An arginine in a loop of small ribosomal subunit protein uS8, with a lysine nearby on either side, marked the site addressed by a 63-residue minibinder. All structures and binding effects described here were inferred by computation, not observed.

Target sequence: MRLDPLADALTVISNASMVGKNEVTVRIASKLLGRVLKILKDEGYIGDFEFIEDGRGNAFKVKLIGRINKIGAIKPRFKVKKDEFEYWERRYLPAENVGILIVSTSKGVMTNRDAKKMGIGGVLIAYCY

Starting binder: MKKFTAEEKDLLLIIWNMAKDDDEDGFKEILVDVLEGNGFSSEWIEKYYPDIKEEIKKLAEEQ

Predicted starting complex, target first:
Amino acid sequence: MRLDPLADALTVISNASMVGKNEVTVRIASKLLGRVLKILKDEGYIGDFEFIEDGRGNAFKVKLIGRINKIGAIKPRFKVKKDEFEYWERRYLPAENVGILIVSTSKGVMTNRDAKKMGIGGVLIAYCY
Amino acid sequence: MKKFTAEEKDLLLIIWNMAKDDDEDGFKEILVDVLEGNGFSSEWIEKYYPDIKEEIKKLAEEQ
């Protein structure tokens, strides 16, 4: 069963972060992962990342900065309404205002905070704290 | 000619934003994952897959 490239990629990042590596190369490179990595960088969980084409398929090289406590994909891909974010925040995140949920919305892929500001719901795809 | 509800169109646009730069196999994988996670049966998805693709194309052009 070929499963979920995003989930596989986030597991690779999680494992590398847990052992204290400064960098990881993720060979499960999708455009969705690229959007997720941008959010993680902007939120301060990772450093720079770089898209690589090296003849073995596409990859991302990701700088790790020791700020990820936990990261993972959210399955199944439930759509949540604009007023349901707090329920899911409590399920995945350790405390009020700690960590992020990454959400695909009709306006783009963004954090739970940004989605709440826009007053829109979306599909939860990942969490990080 | 399949007509989608407003709620269905919203979900299809969400799927587009997750999958818009993927190849056909990657796109379908994400689409099925999200639709099944939201209560759509495999039979419904298979039946309407051509219509879903066309609707997503229309929604994307409107962006």

The binder's second helix lay against that arginine, target R77. Its first helix crossed target K79 and S104 to S106, and the connecting loop approached target K31.

Round 1 made G26Y and E29R in the second helix, where G26 had no steady contact and E29 only grazed target R2, L3 and P5. On this prediction, the pair would make binding stronger, and the variant became the current lead. Y26 rested against target P5 and S30, while R29 remained peripheral. The ring plausibly added buried surface, although neither edit was tested alone.

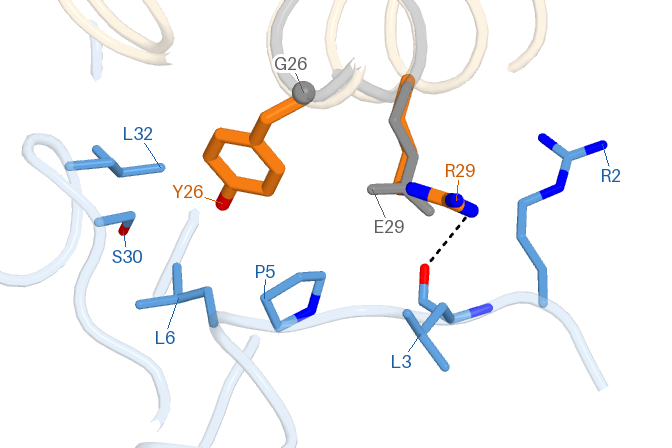
G26Y and E29R are shown with old side chains in gray, new ones in orange, and target residues including L3, P5 and S30 in blue. Here and below, any dashes link polar atoms that lie close in one sampled model; the text counts only contacts that most of the models share.

Round 2 introduced D22E in the binder's loop, where D22 touched target S30 and K31 and hydrogen-bonded to the backbone of K31 and L32. Predicted affinity improved, and the edit was kept. E22 made the same hydrogen bonds, so its extra methylene may have let the carboxylate reach them with less strain.

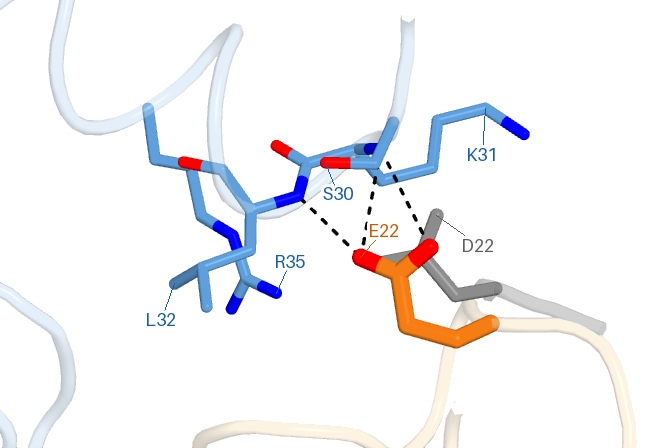
D22E is shown beside target S30, K31, L32 and R35.

Round 3 tried M18H in the first helix, where methionine nestled against target L32, S104 and I125. The variant was predicted to underperform the current lead by a wide margin. It could not be placed reliably on the target; a rigid, polar imidazole probably suited this largely nonpolar patch poorly.

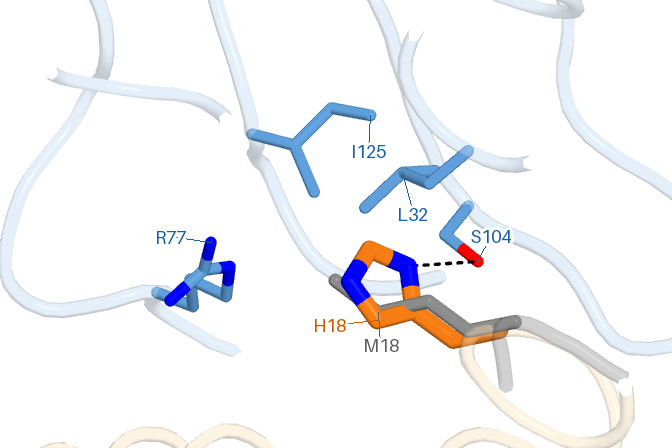
M18H is shown with target L32, R77, S104 and I125.

Round 4 combined I14F and E22Y. In the first helix, I14 touched target K79, S104 to S106 and V123, while E22 held the backbone of target K31 and L32. Together the edits pushed modelled binding sharply downward. F14 spread to target G121 and G122, Y22 traded the backbone bonds for one to target S30, and binder D10 lost its salt bridge. Either crowding or the missing carboxylate could have been responsible.

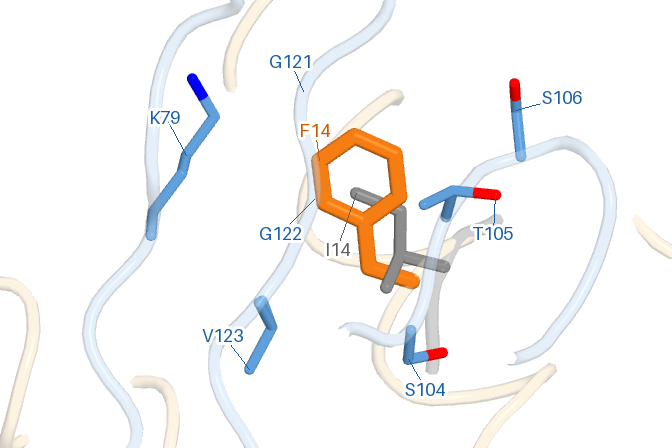
I14F is shown among target K79, S104 to S106 and G121 to V123.

Round 5 made D10E, lengthening the first-helix residue that formed a salt bridge with target K79. By the calculation, binding would be about the same, and D10 stayed. E10 preserved the bridge, suggesting that either acid could reach the flexible lysine.

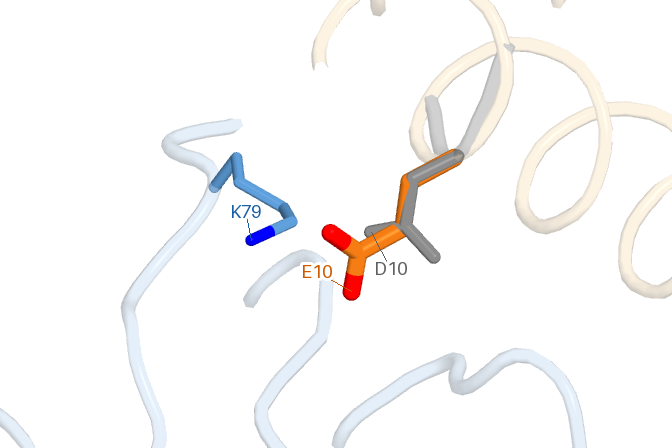
D10E is shown next to target K79.

Round 6 placed D21I in the loop, where aspartate leaned on target K31. Computed affinity declined steeply. I21 found no lasting partner, and binder E22 lost its bond to the target K31 backbone. A branched, nonpolar residue may have distorted the loop that positioned E22.

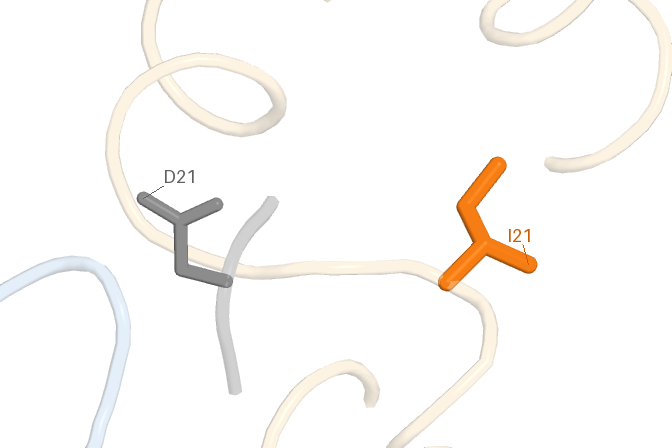
D21I is shown with the old binder laid onto the new pose and no target residue close enough to draw.

Round 7 tested E22T, replacing the glutamate bonded to the backbone of target K31 and L32. In the model, this binder fell far behind the current lead. T22 made no persistent contact, presumably because threonine offered neither sufficient reach nor a carboxylate.

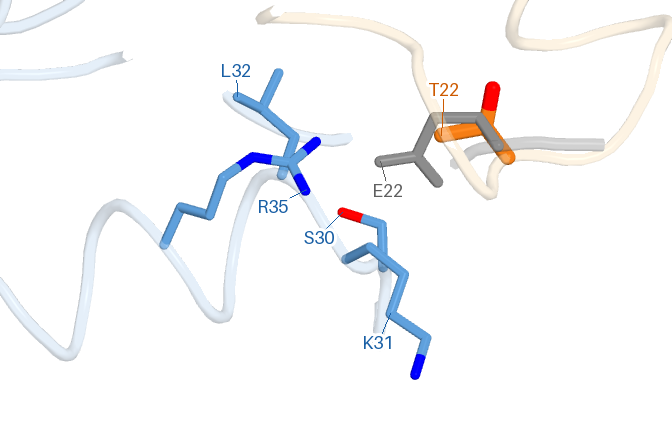
E22T is shown near target S30, K31, L32 and R35.

Round 8 reversed the charge of the same backbone-binding glutamate with E22R. This drove predicted binding far downward. R22 bonded instead to the backbone of target A29, and binder L13 and N17 lost contacts with target S106. Arginine donates hydrogen bonds, so it probably could not replace an acceptor facing backbone NH groups.

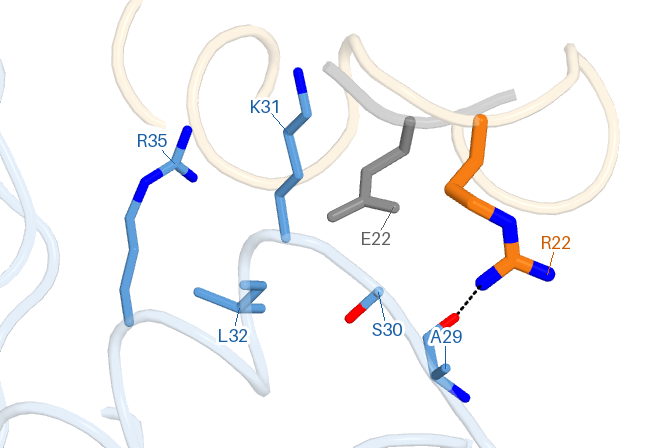
E22R is shown with target A29 to L32 and R35.

Round 9 made G37S in the second helix, where glycine only brushed target P76, R77 and F78. The prediction was for stronger binding, and S37 joined the current lead. Serine settled against target P76 and R77 and hydrogen-bonded to the R77 backbone, apparently filling a small gap with a suitably polar group.

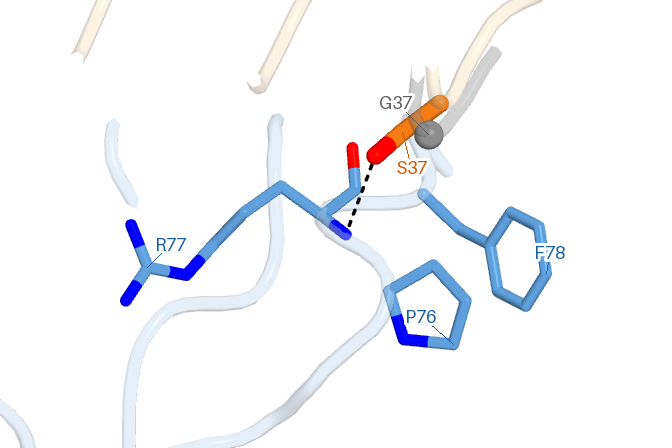
G37S is shown against target P76, R77 and F78.

Round 10 tried M18L, with methionine now touching target R77 as well as L32, S104 and I125. Expected affinity declined. L18 retained the other contacts but missed R77. Leucine preserved the nonpolar character, yet the longer, more flexible methionine seemed to fit better.

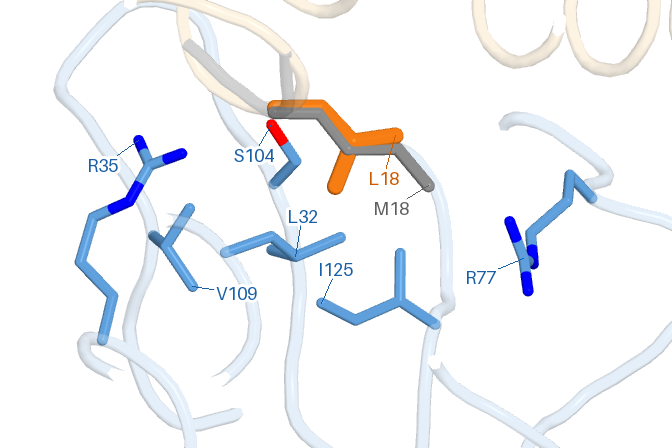
M18L is shown amid target L32, R35, R77, S104, V109 and I125.

Round 11 paired L13Q in the first helix with N38R in the second. L13 lay on target S106, while N38 touched target F78 and bonded to the backbone of R77 and K79. The variant was predicted to trail the current lead badly. Q13 still met S106, but R38 lost the backbone bonds and brought positive charge close to K79. These changes at binder position 38 were a likely cause, though not isolated.

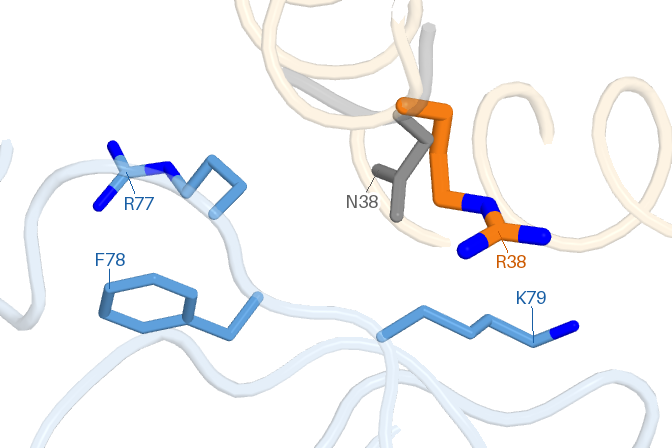
N38R is shown beside target R77, F78 and K79.

Round 12 made L31A at a second-helix position with no steady target contact. Basically, this moved computed binding nowhere, and leucine was retained. A31 also stayed clear of the target, which probably explained the tolerance despite some contact shifts elsewhere.

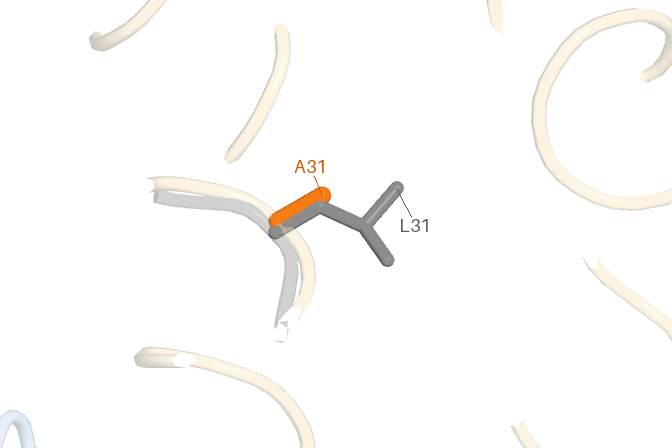
L31A is shown with no target residue near enough to draw.

Round 13 combined I14H and R29Q. I14 sat against target K79, S104, T105 and V123, while R29 by now touched target M1 and bonded to the R2 backbone. On this prediction, binding would be much weaker. H14 added a bond to the backbone of target S106, and Q29 bonded to that of target L3. The contacts alone did not explain the loss, although burying a polar ring may have been costly.

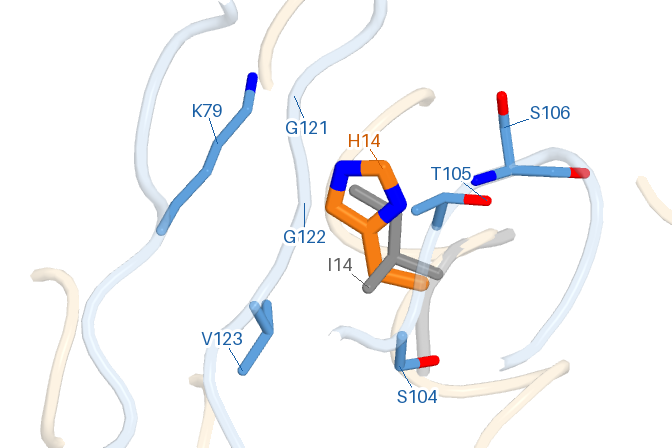
I14H is shown among target K79, S104 to S106 and G121 to V123.

Round 14 applied E22D, shortening the loop residue that touched target S30 and K31 and held the K31 and L32 backbone. Modelled affinity fell. D22 kept all these contacts, so the preference for glutamate, consistent with round 2, probably reflected finer geometry.

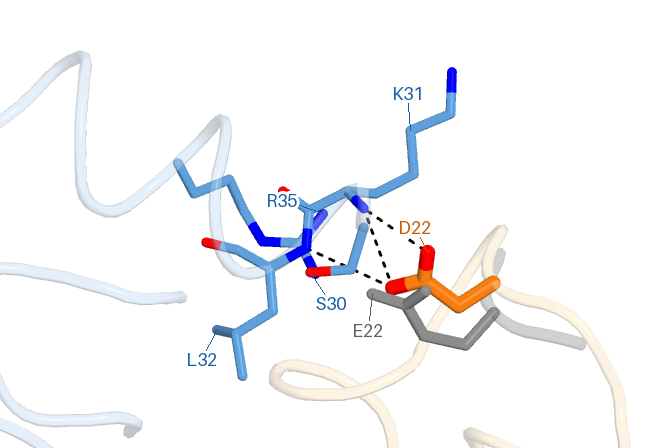
E22D is shown alongside target S30, K31, L32 and R35.

Round 15 made Y26L and S37L. Y26 covered target P5 and S30, and S37 met target P76 and R77. The binder was computed to perform far below the current lead. L26 kept only P5, while L37 reached target F78 but gave up the R77 backbone bond. Added nonpolar contact apparently did not offset the losses, though each edit's share remained unknown.

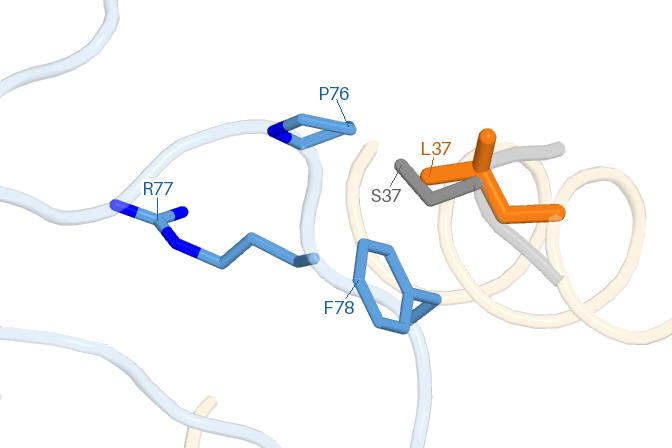
S37L is shown against target P76, R77 and F78.

Round 16 introduced D33T in the second helix, where aspartate formed salt bridges with target K75 and R77 but also lay near the like charge of target D4. The edit sent predicted binding steeply downward. T33 merely skimmed R77, suggesting that the bridges had been worth much more than any relief from repulsion.

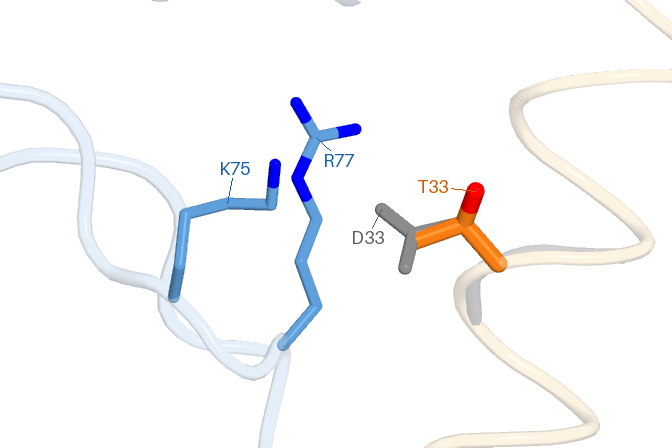
D33T is shown with target K75 and R77.

Round 17 joined L13A, at the contact with target S106, to E22Q, at the backbone of target K31 and L32. The calculation pointed to much weaker binding. A13 still touched S106, whereas Q22 held K31 but lost the L32 bond. A neutral amide was probably a poor substitute for the carboxylate, although the smaller A13 may have contributed.

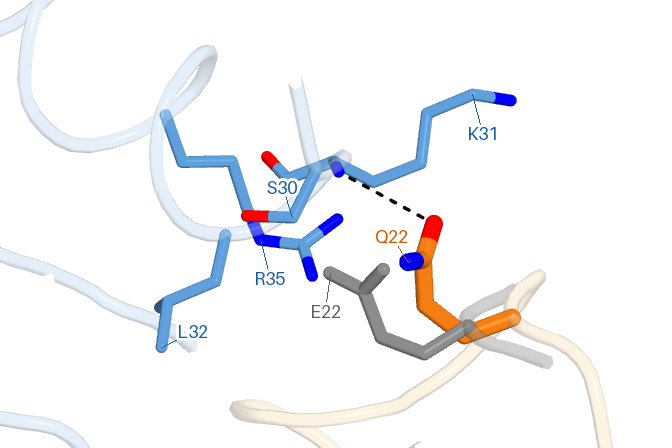
E22Q is shown near target S30, K31, L32 and R35.

Round 18 repeated E22R, now with S37 present, again replacing the glutamate bonded to target K31 and L32. Predicted affinity dropped greatly. No dependable bound arrangement emerged, in keeping with the inference that this site needed an acidic hydrogen-bond acceptor.

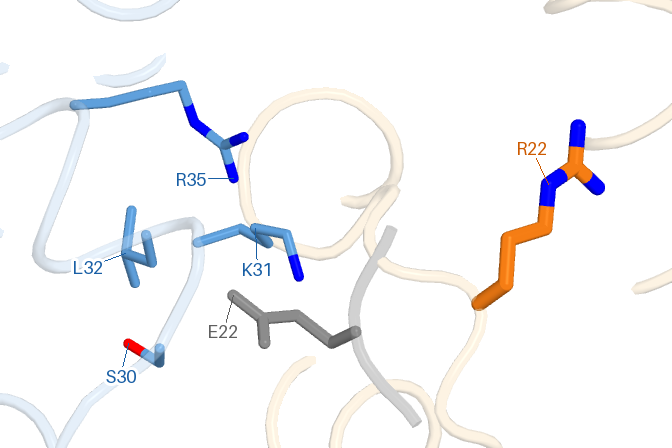
E22R is shown with the variant laid onto the earlier design's pose, beside target S30, K31, L32 and R35.

The best design was therefore the one from round 9, carrying D22E, G26Y, E29R and G37S. It was predicted to bind far better than the start, with a confidently modelled interface.

Final binder: MKKFTAEEKDLLLIIWNMAKDEDEDYFKRILVDVLESNGFSSEWIEKYYPDIKEEIKKLAEEQ

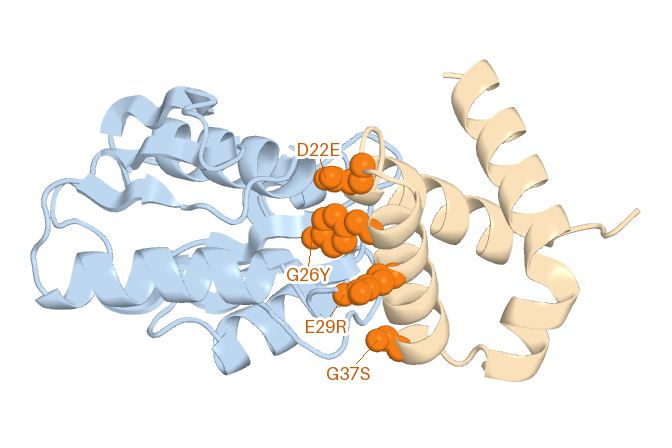
The final complex is shown with the target in pale blue, the binder in pale orange, and side chains that differ from the start as orange spheres.

Overall, the predictions favored a binder with a nonpolar center and acidic anchors. I14 and M18 covered the target surface around S104, V123, I125 and L32, while D33 paired with target K75 and R77. Binder position 22 called for a carboxylate, preferably glutamate, against the backbone of target K31 and L32, and either acid served at position 10. Compact polar residues, S37 and N38, followed the backbone of the target's R77 loop, while Y26, introduced together with R29, extended coverage to target P5. The predictions argued against removing the acids at binder positions 21, 22 or 33 and against histidine or leucine at 18. Less certainly, because the edits came in pairs, they also disfavored rings at 14, leucine at 26 or 37, and a positive charge at 38.